Q: How does a small protein grip a site where exposed strand backbone needs hydrogen-bond partners and nearby helices mix greasy side chains with charged ones? The target is a DUF3887 domain-containing protein from an unclassified Chryseobacterium.

Target sequence: MKYNIIILTAFLLLNCSFNSTRKNKEEDKIDAENITKQFYSILNKSDTRELYQLFGEKFFNITSKKQLEKMLYDISTECGSKVTNTKLKKWETFVSNGTDSRSEYVLLYIVQRNIKNTEEKITLEKENGNIKIVGYDVTLAK

Starting 64-residue minibinder: VHPPGELHYSFPTPSEFEALIQEMLAADSDEERLRILDAFLARQGAQNRDELAAVAEKELRKRQ

The predicted pose of the binder on its target:
């Protein structure tokens, strides 16, 4: 009986999941904010080359650098090239570490620009341990 | 769906794009695939529809 209990316990330990999951943790939001703060800072410099480094391969598999450049230009023309304030309105995070590591960050900003204000959703994922932008949505703020 | 005439720019996430491809693969006809694609493109804004459609059709063809 004691040997069977030890064997069963060892078997359960060998079959334990290697994944750990956390949702909507402040530390994960802060990690994403470090990237989005760089994004808005670089927008104010008007240096689109630096912006490409913040975007992931998964983004560029769907959307070209030329398409991103065109969108940023069009937003700048209509709403302004200067971001004067950002306010995080909503955020969600999902971080799973283990054999199948996955991280997703969704941050929704109200953005004050020098012509019109916008609502901007930035979606990020980890790629090779680095947080990268994989989605970007912009509408006029109400 | 976005209000007509409102400025909107949208780049799909990998998850949104994968969902589009899976829905198109599950469609029973080319007409239904086009309807699914057109509805998706309507959500993405005007400026990138042709390029996004081309990427989606290429990925669909690759998986068929």
């Amino acid at each position: 009986m004691k040997y069977n209990i030890i064997i069963l316990t060892a078997f359960l330990l060998l079959n334990c999941s290697f994944n750990s999951t956390r949702k909507n943790k402040e530390e994960d939001k802060i990690d994403a904010e470090n990237i989005t703060k760089q994004f808005y800072s670089i927008l104010n410099k008007s240096d689109t080359r630096e912006l490409y480094q913040l975007f992931g391969e998964k983004f560029f598999n769907i959307t070209s650098k030329k398409q991103l450049e065109k969108m940023l230009y069009d937003i700048s023309t209509e709403c302004g090239s200067k971001v004067t304030n950002t306010k995080l309105k909503k955020w969600e995070t999902f971080v799973s570490n283990g054999t199948d590591s996955r991280s997703e960050y969704v941050l929704l900003y109200i953005v004050q620009r020098n012509i019109k204000n916008t609502e901007e959703k930035i979606t990020l994922e980890k790629e090779n341990g680095n947080i990268k932008i994989v989605g970007y949505d912009v509408t006029l703020a109400k | 769906v976005h209000p007509p005439g409102e400025l909107h720019y949208s780049f799909p996430t990998p998850s949104e794009f994968e969902a589009l491809i899976q829905e198109m693969l599950a469609a029973d006809s080319d007409e239904e695939r086009l309807r699914i694609l057109d509805a998706f493109l309507a959500r993405q804004g005007a400026q990138n529809r042709d390029e996004l459609a081309a990427v989606a059709e290429k990925e669909l063809r690759k998986r068929q």

A: All structures and binding outcomes here are computed, not measured. Binder Y9 and F11 pair their backbones with target V138 and Y136, laying their rings against the target's helices. Mutated residues are always the binder's, and the partners they touch are the target's. Each mutant is compared with the parent, the best design so far.

Q: How would H8→L, S10→D, F11→H and F17→W fare? H8 touches T139, S10 hydrogen-bonds to D137, F11 nestles among F59, T63, Q67, L68 and M71, and F17 meets I62.

A: Likely far worse, with no reliable binding mode. Aspartate may repel D137, and histidine may be too polar for F11's pocket.

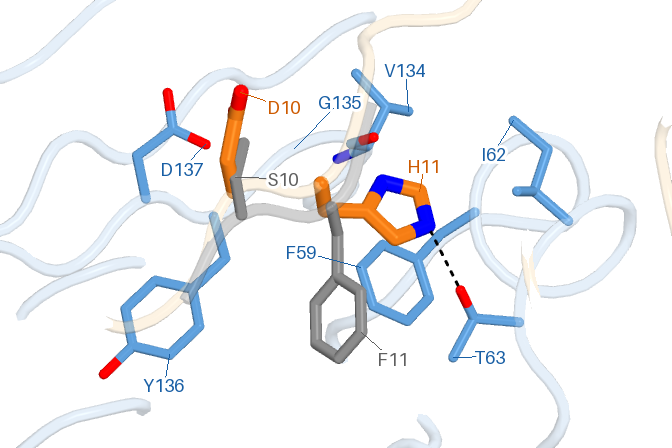
F11→H and S10→D near target F59, T63 and D137, with old side chains gray, new ones orange and target residues blue. Dashes in these pictures mark polar contacts in a single prediction; the text counts only contacts that most of the models share.

Q: Do F11→K, P14→M and F17→W improve binding? P14 rests on K58 and V134.

A: No, a large regression is predicted, and placement becomes uncertain. Burying lysine's charge is one plausible cost.

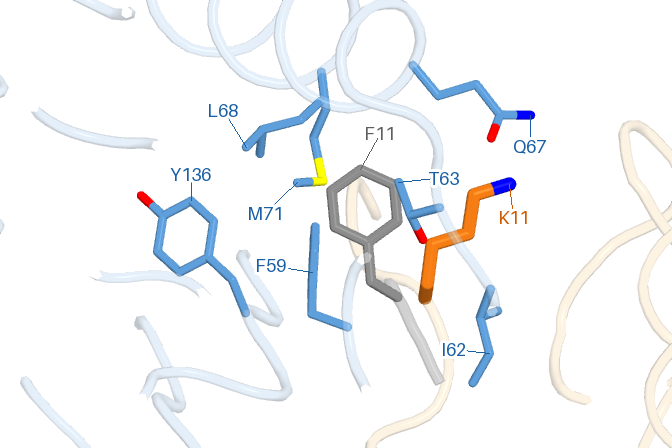
F11→K near target F59, L68 and M71.

Q: With L7→E, Q47→K and V55→L, which way would binding move? L7 contacts E78 and L140, Q47 grazes K70 and D74, and V55 grazes N61 and I62.

A: Sharply downward, most likely, without a dependable pose. Like charges could meet at both E78 and K70.

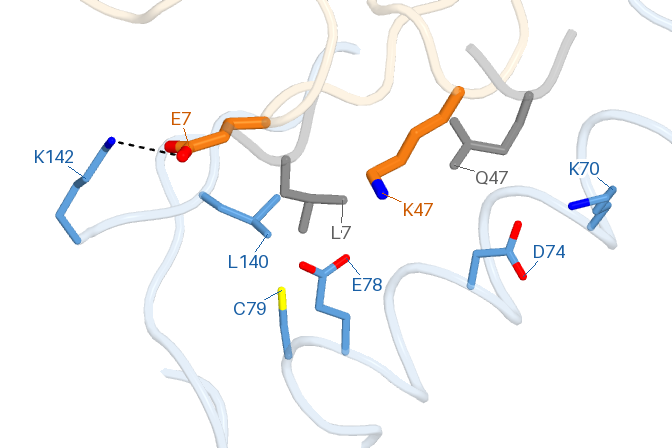
L7→E and Q47→K near target K70, E78 and L140.

Q: Is binding increased, decreased or unchanged by P12→L, P14→I and E51→N? P12 brushes I62 and V134, and E51 lies against Q67.

A: Greatly decreased in the prediction, with no clear docking. Losing both prolines may loosen the turn from the binder's strand into its first helix.

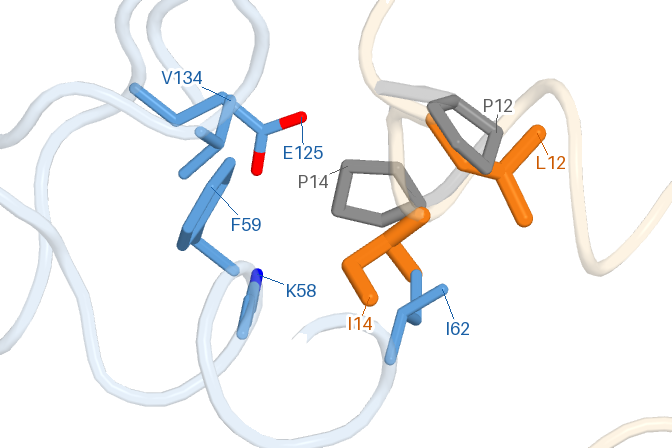
P14→I and P12→L, overlaid on the earlier pose, near target K58, I62 and V134.

Q: Are F11→R, P12→I, P14→A and F17→M positive, negative or null for affinity?

A: Strongly negative, most likely, and the fit is unresolved. This mutant combines two suspects: charge in the pocket and lost prolines.

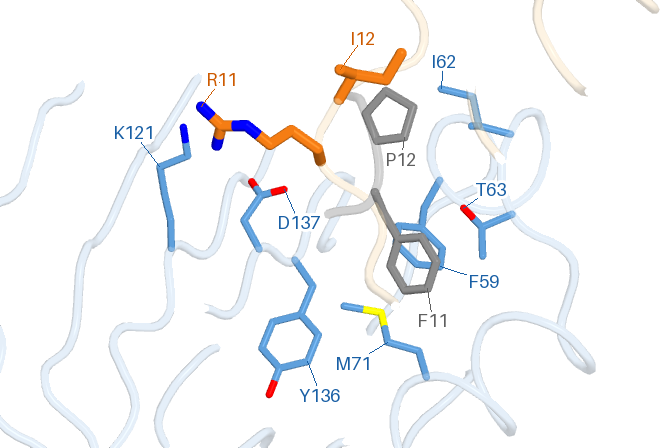
F11→R and P12→I near target F59, I62 and M71.

Q: What direction does binding take with S10→R, T13→V, P14→E and V55→I? T13 sits against T123.

A: Steeply downward, as modelled. Arginine could in principle pair with D137, but no trustworthy complex emerges to explain the loss.

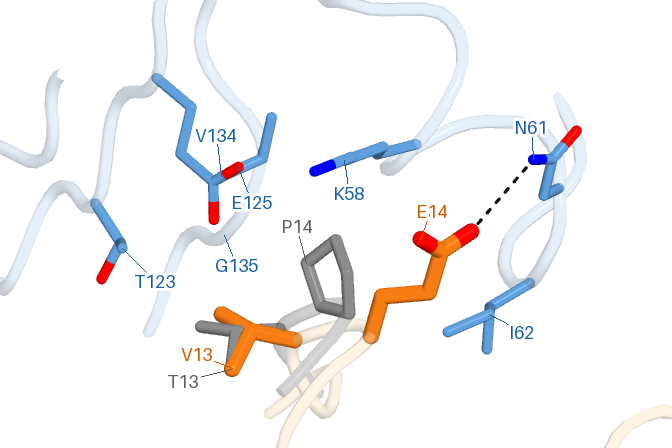
P14→E and T13→V near target K58, T123 and V134.

Q: How would the binder fare carrying L7→Y, P14→R and E51→D?

A: Likely much worse, again without a settled pose. Arginine might repel K58, though its effect is not isolated.

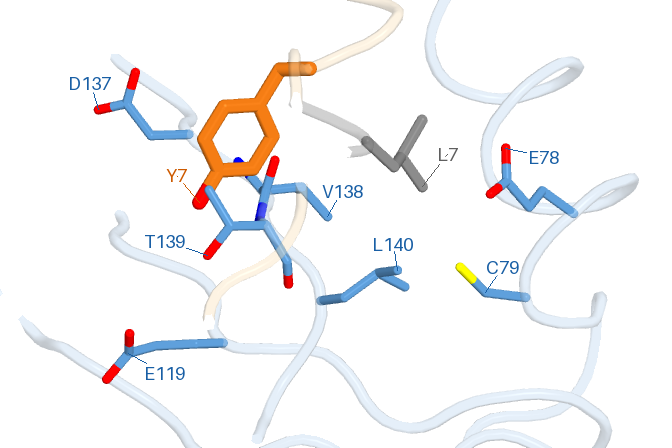
L7→Y, overlaid on the earlier pose, near target E78 and L140.

Q: Are S10→L, N48→M, E51→D and L52→Q an improvement? N48 contacts Q67, and L52 skims I62.

A: No, binding is predicted to fall heavily, leaving the arrangement uncertain. Leucine cannot make serine's hydrogen bond to D137, which may contribute.

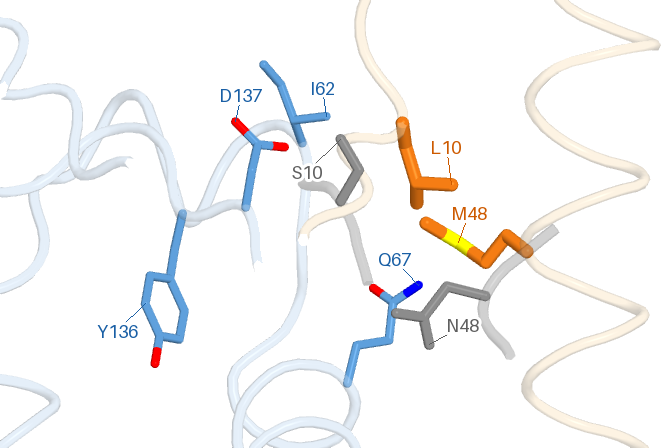
S10→L and N48→M, overlaid on the earlier pose, near target Q67 and D137.

Q: Suppose the parent acquires Y9→I, Q47→Y and V55→M. Where does binding go? Y9 covers M71, D74 and I75.

A: Far downward, most likely. With no credible pose, the cause stays open.

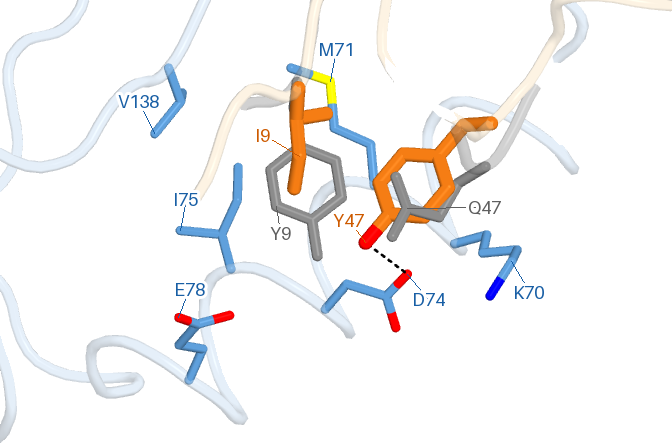
Y9→I and Q47→Y near target K70, M71 and I75.

Q: How would you classify H2→L, L7→M, F17→M and Q47→G? H2 only brushes T139.

A: Predicted binding is essentially unchanged, so the parent stays. Binder M7 shifts to T139, M17 still meets I62, and F11 adds packing against Y136. Methionine apparently supplies enough nonpolar surface at both positions.

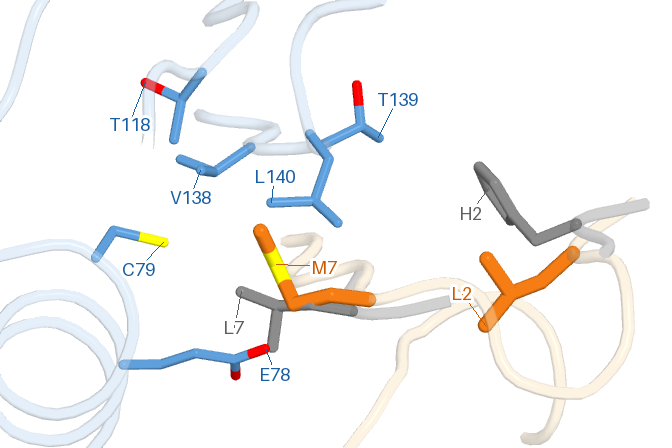
L7→M and H2→L near target E78, T139 and L140.

Q: How does F11→Y rate alone, in the pocket around F59, L68 and M71?

A: Strongly negative, most likely, with no reliable placement. One added hydroxyl is enough, suggesting that the pocket lacks room or a hydrogen-bond partner for it.

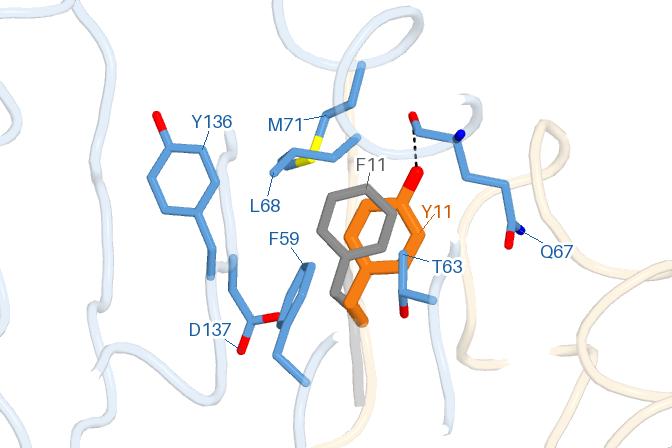
F11→Y near target F59, T63, L68 and M71.

Q: Which direction for N48→D, in the loop against Q67?

A: Upward: predicted binding improves, and this becomes the parent. D48 makes a backbone hydrogen bond to Q67, and binder E51 gains a hydrogen bond to target S64. Aspartate may steady the start of the binder's third helix, positioning both.

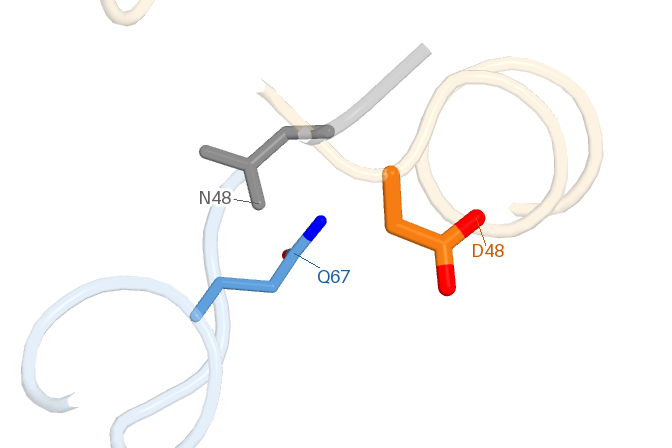
N48→D beside target Q67.

Q: How would L7→F, Y9→L and F11→L fare? These strand residues face E78 and L140, the M71 and I75 surface, and the F59 pocket, respectively.

A: Likely better, and all three carry forward. F7 reaches I75 and C79 while keeping E78 and L140. L9's packing narrows to M71, L11 occupies the pocket, and both pair with the target's backbone. Moving bulk toward position 7 may seat the strand better, but the credit is shared.

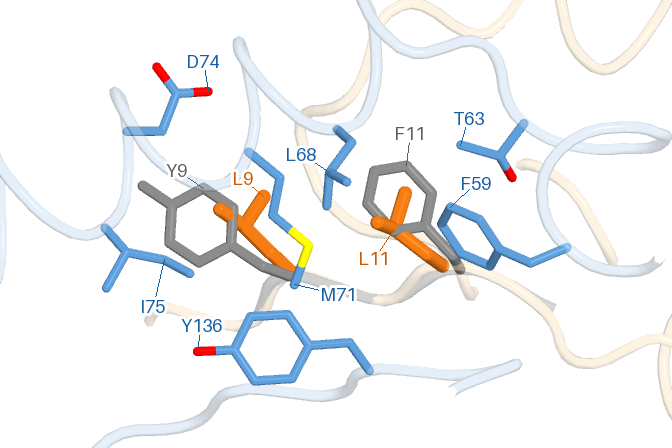
F11→L and Y9→L near target F59, L68, M71 and I75.

Q: Do L34→R, A46→G and E57→A improve binding? None of the old residues steadily touches the target.

A: No, it is predicted to be about equal. Binder L9 picks up D74 and I75, and G46 grazes K70, but these additions seem too marginal to matter.

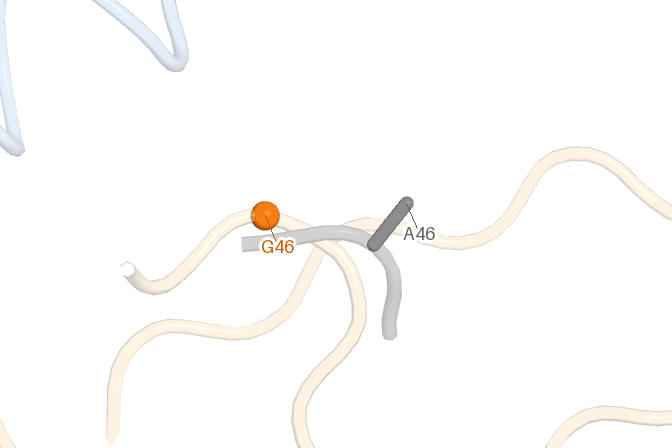
A46→G, with the old binder overlaid on the new pose and no target residue close enough to draw.

Q: With F7→P, L9→F, Q47→E and K62→E, where would binding move? F7 spans I75 to L140, L9 touches M71, Q47 skims D74 and its neighbours, and binder K62 has no steady partner.

A: Sharply downward, most likely. F9 packs more widely, but P7 loses I75 and C79, and E47 brings negative charge near D74. Lost packing and repulsion may outweigh the gain.

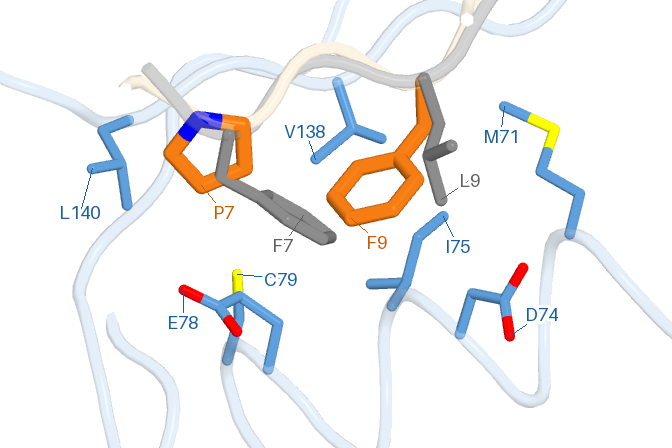
L9→F and F7→P near target M71, I75, C79 and L140.

Q: Is binding increased, decreased or unchanged by H2→Y, L11→F and G45→P? Only L11, in the pocket, has steady contacts.

A: About unchanged in the prediction, so none is kept. F11 regains Q67, while binder S10 trades its hydrogen bond to D137 for simple packing. The pocket seems to accept either nonpolar side chain.

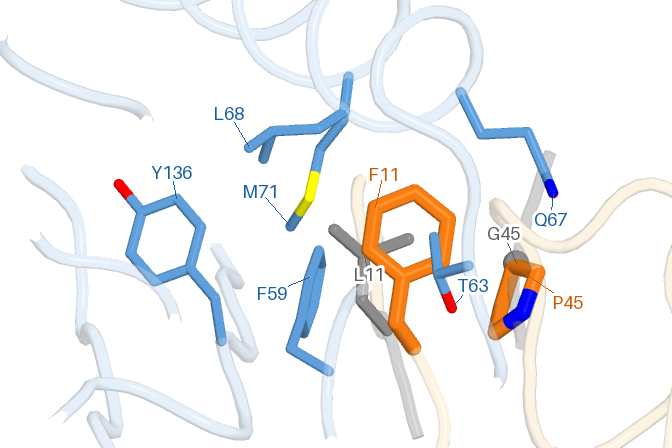
L11→F and G45→P, with target F59, L68 and M71.

Q: How does E57→A rate alone? E57 lies in the binder's third helix without a steady partner.

A: Null, most likely. Alanine makes no lasting contact either, which probably explains it.

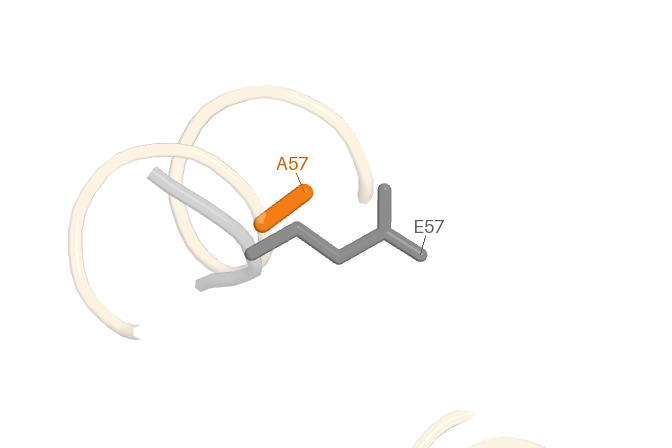
E57→A, with no target residue close enough to draw.

Q: What direction for H2→P, E23→A, L37→F and A42→R? None of these positions steadily contacts the target.

A: Upward in the prediction, giving a new parent. The new side chains also stay off the target, yet binder L9 gains D74, A46 meets M71, and Q47 hydrogen-bonds to I62's backbone. The effect is presumably indirect, perhaps through repacking of the binder.

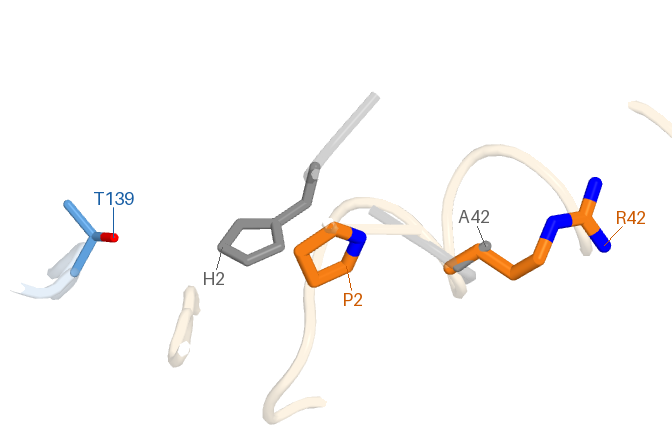
H2→P and A42→R, with target T139.

Q: How would S10→R, T13→A, S15→Q and D48→T fare? S10 hydrogen-bonds to D137, T13 touches T123, S15 brushes E104, and D48 rests on Q67.

A: Likely far worse, although R10 forms a salt bridge with D137. T48 nearly loses Q67, and binder E16 approaches the like-charged D137. Either could offset the new pairing.

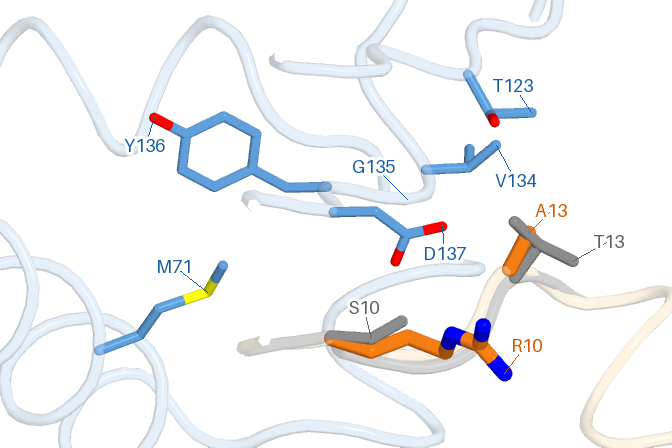
T13→A and S10→R near target T123 and D137.

Q: Which design is best overall?

A: The one carrying H2→P, L7→F, Y9→L, F11→L, E23→A, L37→F, A42→R and N48→D. It has a confidently modelled interface and is predicted to bind far better than the start.

Final sequence: VPPPGEFHLSLPTPSEFEALIQAMLAADSDEERLRIFDAFLRRQGAQDRDELAAVAEKELRKRQ

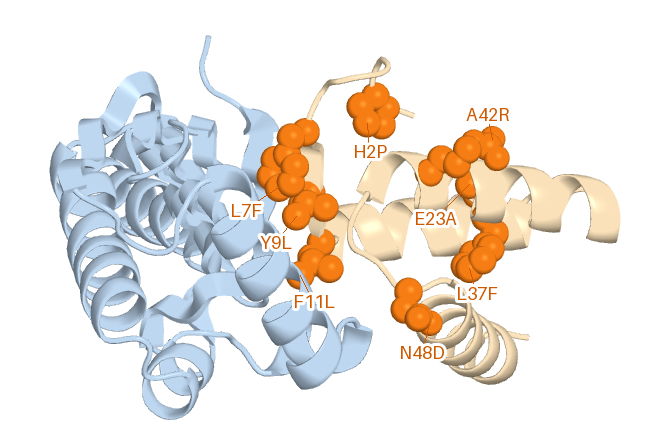
The final complex, with the target pale blue, the binder pale orange and side chains that differ from the start as orange spheres.

Q: What does this target want from a binder?

A: The predictions favor a strand that pairs with target Y136 and V138 and presents nonpolar side chains to the helices. On the binder, that means phenylalanine at 7 against I75, C79 and L140, leucine at 9 against M71, and leucine or phenylalanine at 11 in the F59 pocket. S10 hydrogen-bonds to target D137, P14 and F17 cover target V134 and I62, and D48 and E51 engage target Q67 and S64.

The clearest thing to avoid is tyrosine at 11. Evidence from combined mutations also argues against other polar or charged residues there, replacing S10 or P14, and placing acids beside target D74, E78 or D137.